The target is a RidA family protein: MKKTPINPSGTGWAQACAVDQAERLVFIAGQVPQDKDGVIPADISDQCRLAWGNVVHQLETAGLQLENLVSVRVYLTDRQYIPEMVAVRNEVLGLRAEPAFTVVLAGLYDARWCIEIESVAAA

The starting nanobody, numbered sequentially along its chain: EVQLVESGGGLVQAGGSLRLFCAASGFTSDSYIVAWLRQAPGKRREWVAMIITKGKTYYADSVKDRFTISRDNAKNTVSLQMNSLKPEDTAIYFCAAADLSEDDVNLEFTHWGQGTQVTVSS

The two are predicted to dock like this:
Amino acid sequence: MKKTPINPSGTGWAQACAVDQAERLVFIAGQVPQDKDGVIPADISDQCRLAWGNVVHQLETAGLQLENLVSVRVYLTDRQYIPEMVAVRNEVLGLRAEPAFTVVLAGLYDARWCIEIESVAAA
Amino acid sequence: EVQLVESGGGLVQAGGSLRLFCAASGFTSDSYIVAWLRQAPGKRREWVAMIITKGKTYYADSVKDRFTISRDNAKNTVSLQMNSLKPEDTAIYFCAAADLSEDDVNLEFTHWGQGTQVTVSS
């Protein structure tokens, strides 16, 4: 499998992500900022970290890593959360994964969730 | 127009301290993130620290508890206090700013300084 970022931002994401000869695709349902005990952090940065932690958990269960991410869509409930979303995304992904990346303002199923992260990984 | 100029780099002994400054013009908006990144010889560029418009700060694990990012609104500067420096901290340090207004969401960090060299000797 070969992953090629197209028009990379230079800051951890790309305008597109080409994948050639993938043997495996893993489609990761939207991960929400709620832990296995039902706890939802009040702080938006902690919600972002928990949602990313849940993405990492699905990757690890599938035997994959963050570097396998090829496409990420973030749903945010308020435009004011964009700075925290960017900061935590960069904290988690660094400059290694370089997925195609989209942010959409949307309502979420639980009014307490500020973020949901849908993604695709390849190997 | 946002313009960024880094200063404060130089040569320092291991265990020492330096303070970097990012002098900015044209950004006083709550929609800007200011970040420090660094690139060591032969390595990929990496995030070091970020400060968002609300004043909250974020750090790479490798510099947490040693580096402090802060903003001085009176001087329109963002600084990076670097303590307990190690040879591994040797790099060119870049200041970058992201205008996260609706028009720039997909462009993010579009304003960069030219970089300032930090060299930590044993």
């Amino acid at each position: 499998m070969k992953k090629t970022p197209i028009n990379p931002s230079g800051t951890g994401w790309a305008q597109a992500c080409a994948v050639d000869q993938a043997e495996r695709l893993v489609f990761i349902a939207g991960q929400v900022p709620q832990d296995k005990d039902g706890v939802i952090p009040a702080d938006i940065s902690d919600q972002c970290r928990l949602a990313w932690g849940n993405v990492v958990h699905q990757l690890e269960t599938a035997g994959l890593q963050l570097e396998n991410l090829v496409s990420v869509r973030v749903y945010l409930t308020d435009r004011q959360y964009i700075p925290e979303m960017v900061a935590v995304r960069n904290e988690v992904l660094g400059l290694r994964a370089e997925p195609a990346f989209t942010v959409v303002l949307a309502g979420l199923y639980d009014a307490r969730w500020c973020i949901e992260i849908e993604s695709v990984a390849a190997a | 127009e946002v313009q960024l100029v880094e200063s404060g780099g130089g040569l320092v002994q291991a265990g020492g301290s330096l303070r970097l400054f990012c002098a900015a013009s044209g950004f006083t908006s709550d929609s800007y993130i200011v970040a420090w990144l660094r690139q060591a010889p032969g390595k990929r560029r990496e995030w070091v620290a970020m400060i968002i418009t609300k004043g909250k700060t974020y750090y790479a694990d490798s510099v947490k508890d040693r580096f402090t990012i802060s903003r001085d609104n009176a001087k329109n500067t963002v600084s990076l206090q670097m303590n307990s420096l190690k040879p591994e901290d040797t790099a060119i340090y870049f200041c970058a700013a992201a205008d996260l207004s609706e028009d720039d969401v997909n462009l993010e960090f579009t304003h960069w300084g030219q970089g300032t060299q930090v060299t930590v000797s044993s």

Every structure and effect described here was computed, and none was measured.

The first variant swapped serine 31 to tyrosine, isoleucine 52 to threonine and asparagine 106 to glycine, and its predicted binding was greatly reduced. In CDR1, Tyr31 gained contacts with the target's Arg79, Gln80, Ile82 and Pro83, including a hydrogen bond to the Arg79 backbone. In CDR2, however, the smaller Thr52 only grazed target Pro83 and Glu84, where isoleucine had packed, and Gly106 gave up faint CDR3 contacts. Lost packing may have outweighed the gain, though the swaps were not separated.

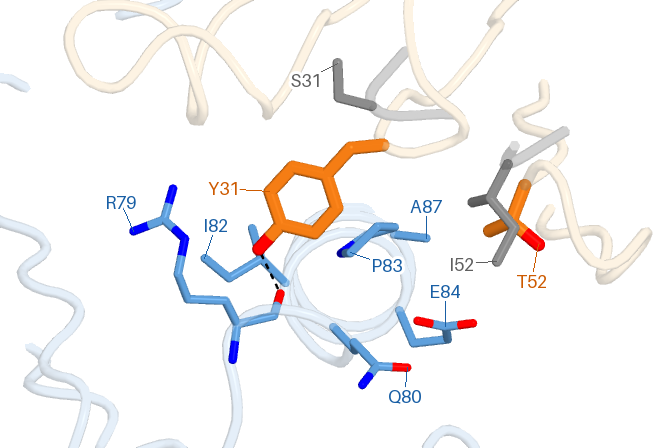
Serine 31 to tyrosine and isoleucine 52 to threonine near target Arg79, Gln80, Pro83 and Glu84, with old side chains gray, new ones orange and target residues blue. Here and below, any dashes link polar atoms that lie close in one sampled model; some don't hold up in repeat predictions, and the text doesn't count them.

Swapping isoleucine 33 to valine in CDR1 was predicted to weaken binding relative to the starting design, still the incumbent. Ile33 had spanned Pro83 and Val86, about a turn apart on a target helix. Valine, one carbon smaller, reached only Pro83, suggesting that this nonpolar patch needed the longer side chain.

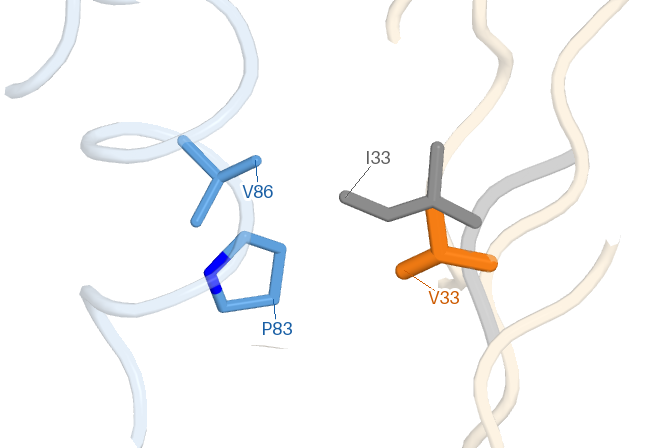
Isoleucine 33 to valine beside target Pro83 and Val86.

With isoleucine 33 to lysine, predicted affinity was far lower. The nanobody could no longer be placed reliably, leaving no new contacts to examine. A charged amine was probably a poor match for the hydrocarbon surface of target Pro83 and Val86.

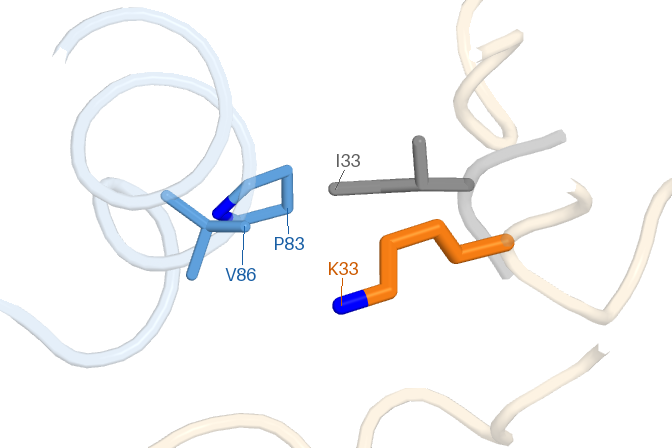
Isoleucine 33 to lysine, with target Pro83 and Val86.

A variant combining serine 31 to tyrosine, tyrosine 58 to valine and valine 105 to proline outperformed the starting design in silico and became the incumbent. Tyr31 packed against and hydrogen-bonded to target Gln80, where serine had made no lasting contact. In CDR2, Tyr58 had bonded to target Ser45 and rested on Ala87 and Val88; Val58 instead lay against Ala87, Asn90 and Glu91. Pro105 in CDR3 only brushed target Val103. The nanobody shifted, and its framework Trp47 gained a backbone-to-backbone hydrogen bond with target Gly10. The smaller residue at 58 may have allowed this reseating, but no swap could be credited alone.

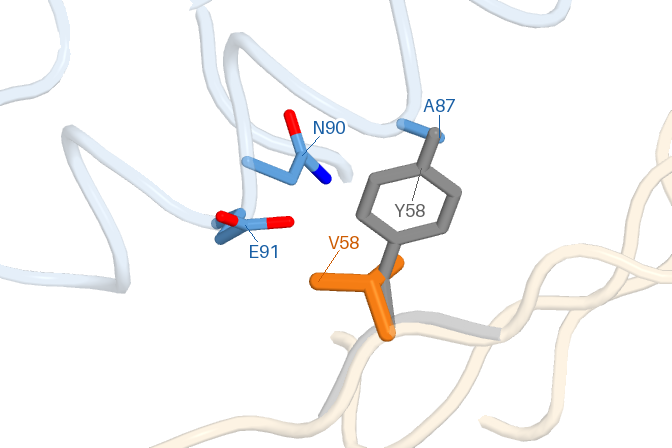
Tyrosine 58 to valine near target Ala87, Asn90 and Glu91, with the old binder laid onto the new pose.

Next came tyrosine 32 to tryptophan, isoleucine 52 to arginine and leucine 107 to arginine, together predicted to impair binding severely. No dependable arrangement of the complex emerged. In the incumbent, Tyr32 had skimmed target Pro83, Ile52 had covered Pro83 and Glu84, and Leu107 in CDR3 had covered Ile82 and Val86. Long, charged arginines plausibly suited this mostly nonpolar surface poorly.

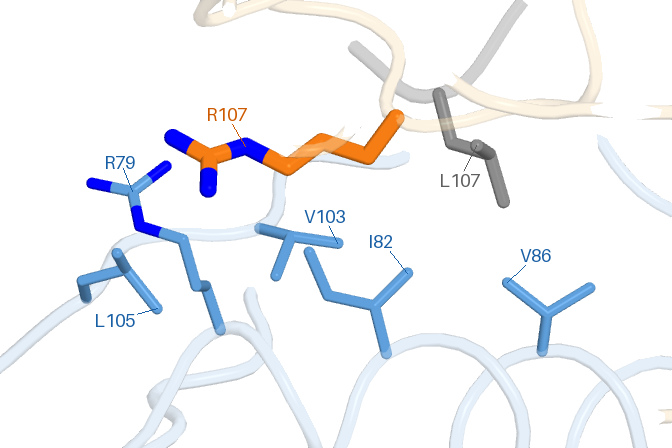
Leucine 107 to arginine among target Arg79, Ile82, Val86 and Val103.

Isoleucine 33 to valine, now made on the new incumbent, underperformed by a wide margin in silico. This time the binding mode itself became uncertain. Ile33 had still bridged target Pro83 and Val86 after the shift, so its reach appeared to matter in both orientations.

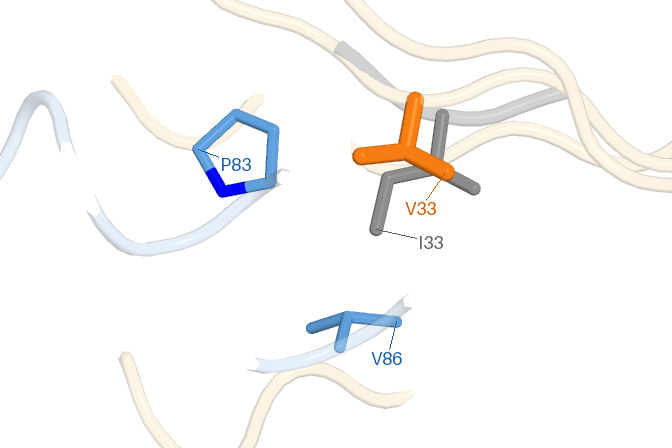
Isoleucine 33 to valine, shown with target Pro83 and Val86.

Changing phenylalanine 109 to histidine in CDR3 sharply reduced predicted binding. Phenylalanine had leaned on Thr11 in a target loop, whereas the smaller, more polar histidine held no stable contact. The nanobody also moved, losing the bond from its Tyr31 to target Gln80 and the packing of its Ile33 on target Pro83. The phenyl ring may therefore have helped set the whole orientation.

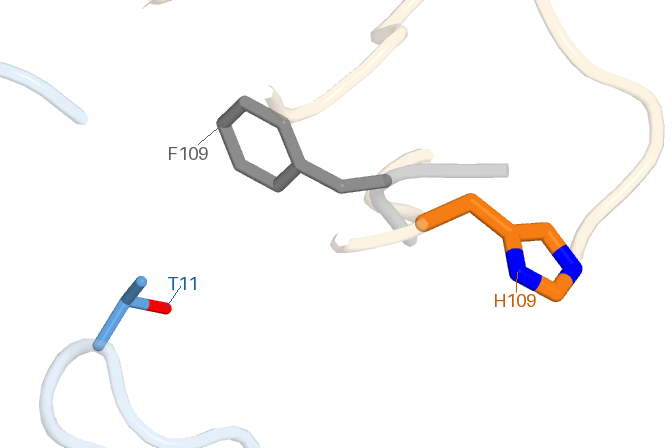
Phenylalanine 109 to histidine next to target Thr11.

The swap of tyrosine 31 to phenylalanine gave much lower predicted affinity. The ring lay against target Arg79, Gln80 and Pro83, but without its hydroxyl the hydrogen bond to Gln80 disappeared. Farther away, the binder's Lys56 lost a salt bridge to target Glu91, and its Trp47 left target Gly94 and Leu95. Ring packing apparently could not replace the polar contact.

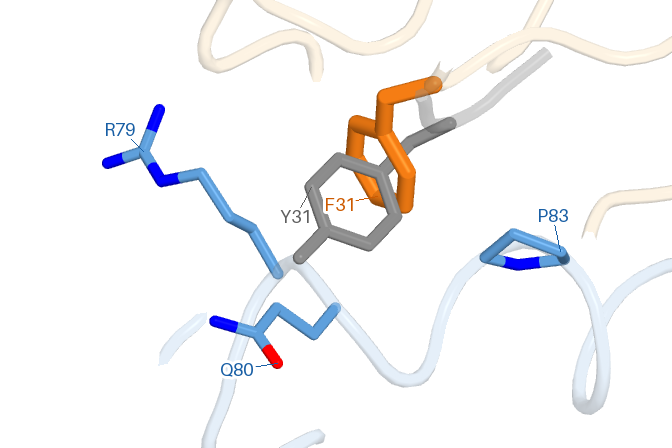
Tyrosine 31 to phenylalanine near target Arg79, Gln80 and Pro83.

Leucine 100 to valine, in CDR3, was predicted to improve binding and was carried forward. Valine kept leucine's backbone hydrogen bond to target Arg79 and its packing on Ile82 and Pro83, so the differences lay elsewhere. The binder's Met50 gained target Val86, its Pro105 replaced its Leu107 against target Ile82, and its Glu108 traded a hydrogen bond with target Gln15 for one with Thr11. The compact side chain may have let its neighbours settle more snugly.

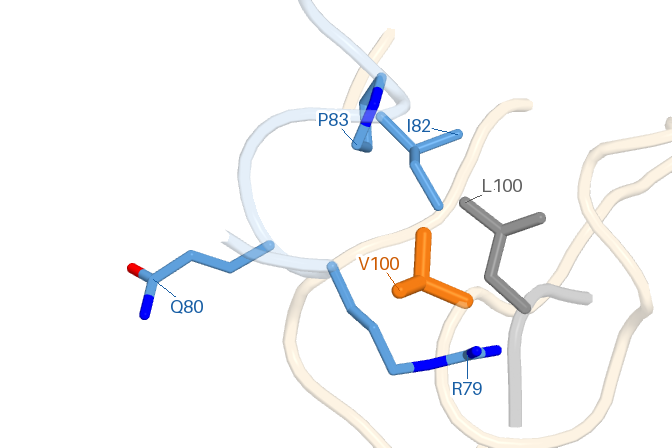
Leucine 100 to valine beside target Arg79, Ile82 and Pro83.

Against this incumbent, a variant with isoleucine 52 to tyrosine, serine 101 to tyrosine and asparagine 106 to methionine underperformed heavily in silico. Its position on the target was too uncertain to interpret. Beforehand, Ile52 had packed on target Pro83 and Glu84, Ser101 had scarcely met target Arg79, and Asn106 had hydrogen-bonded to the backbone of target Val103. Crowding at 52 or loss of the amide at 106 could have been responsible.

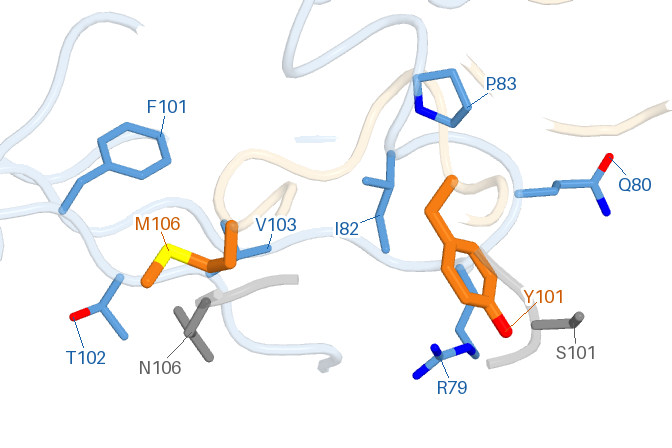
Asparagine 106 to methionine and serine 101 to tyrosine, laid onto the earlier pose near target Arg79, Gln80 and Val103.

Predicted binding was also much reduced by methionine 50 to leucine, valine 58 to leucine and aspartate 103 to serine.

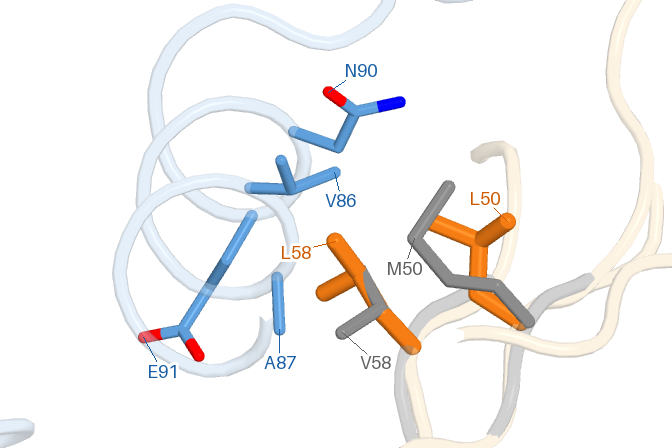
Valine 58 to leucine and methionine 50 to leucine, laid onto the earlier pose near target Val86, Ala87, Asn90 and Glu91.

Isoleucine 33 to valine, aspartate 103 to tryptophan and proline 105 to glutamate were jointly predicted to weaken binding greatly. Val33 again fell short of target Val86. Trp103 packed on target Ile82 and Val86 but forfeited the backbone bond to Arg79. Glu105 abandoned proline's nonpolar contacts with target Ile82 and Val103, and neighbouring Asn106 lost its hydrogen bond. The added aromatic surface seemingly could not offset these losses.

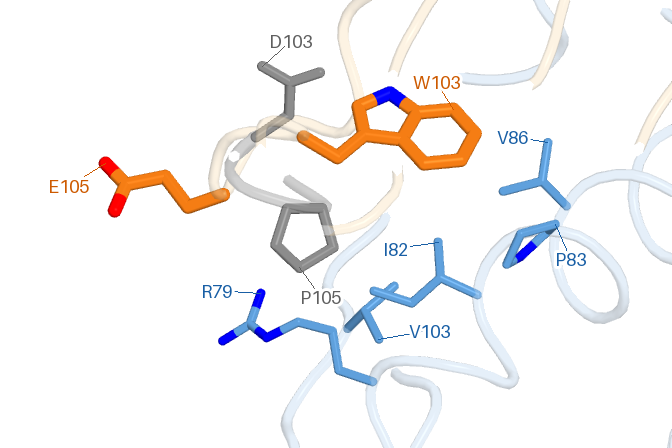
Aspartate 103 to tryptophan and proline 105 to glutamate near target Arg79, Ile82, Val86 and Val103.

Swapping lysine 54 to arginine in CDR2 left predicted binding essentially unchanged, and lysine stayed. Arginine preserved the salt bridge to target Glu84 and added one to Asp43. Either cation seemed adequate, perhaps because an extra ion pair gains little when it competes with water.

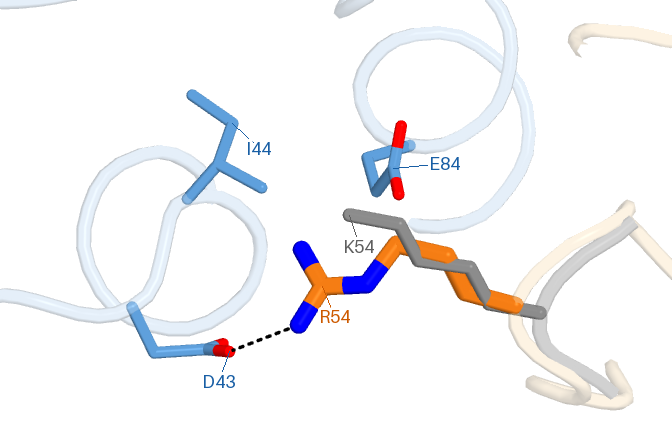
Lysine 54 to arginine beside target Asp43 and Glu84.

For tyrosine 31 to aspartate, lysine 56 to threonine and phenylalanine 109 to leucine, predicted affinity was far lower. Asp31 lost touch with target Gln80. Thr56 removed a positive charge close to target Arg49, but also lysine's packing on Ala87 and salt bridge to Glu91. Leu109 still met target Thr11, although the binder's Trp47 lost its backbone bond to target Gly10. Any of these changes could have contributed.

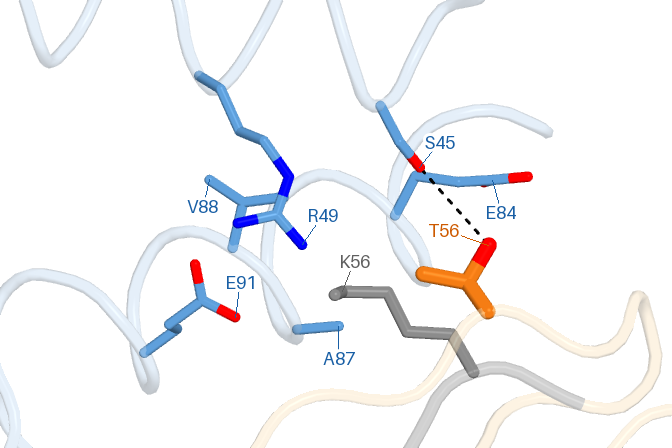
Lysine 56 to threonine among target Ser45, Arg49, Ala87 and Glu91.

Serine 101 to tyrosine alone performed about level with the incumbent in silico and was not kept. Where serine had only grazed target Arg79, tyrosine packed on Arg79 and Gln80 and hydrogen-bonded to the latter. The contacts did not explain why this brought no gain. The result did suggest that the earlier setback involving Tyr101 owed more to the swaps at 52 or 106.

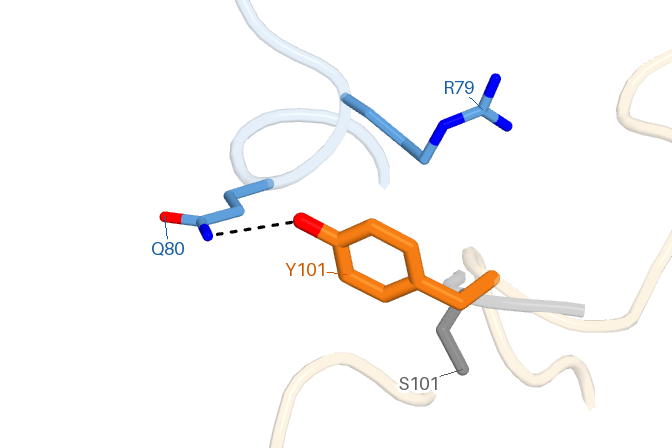
Serine 101 to tyrosine next to target Arg79 and Gln80.

The best design overall carried Tyr31, Val58, Val100 and Pro105, and far outperformed the starting nanobody in silico, with a confidently predicted interface: EVQLVESGGGLVQAGGSLRLFCAASGFTSDYYIVAWLRQAPGKRREWVAMIITKGKTVYADSVKDRFTISRDNAKNTVSLQMNSLKPEDTAIYFCAAADVSEDDPNLEFTHWGQGTQVTVSS

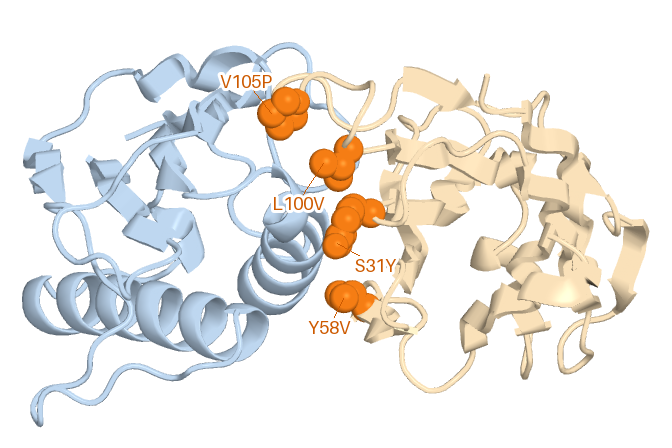
The final complex, with the target pale blue, the binder pale orange and side chains that differ from the start as orange spheres.

The predictions favored a binder that covered the target's helical face at Ile82, Pro83, Val86 and Ala87 with closely fitted nonpolar side chains: Ile33, Met50, Ile52, Val58, Val100 and Pro105. Size mattered in both directions, since isoleucine beat valine at 33 while valine beat leucine at 100. Around this core, single swaps supported tyrosine at 31, bonding to target Gln80, and phenylalanine over histidine at 109, against target Thr11.

The favored design also paired its Lys54, Lys56 and Glu108 with target Glu84, Glu91 and Arg89, respectively, and arginine served equally at 54. Its Trp47 held the target loop at Gly10, its backbone at 100 and 103 bonded to target Arg79, and its Asn106 bonded to the backbone of target Val103. The predictions argued against shortening or charging position 33 and against removing the hydroxyl at 31. Less directly, combined swaps cautioned against replacing Ile52 or putting charges at 105 and 107. Extra contacts at 54 and 101 brought no predicted benefit.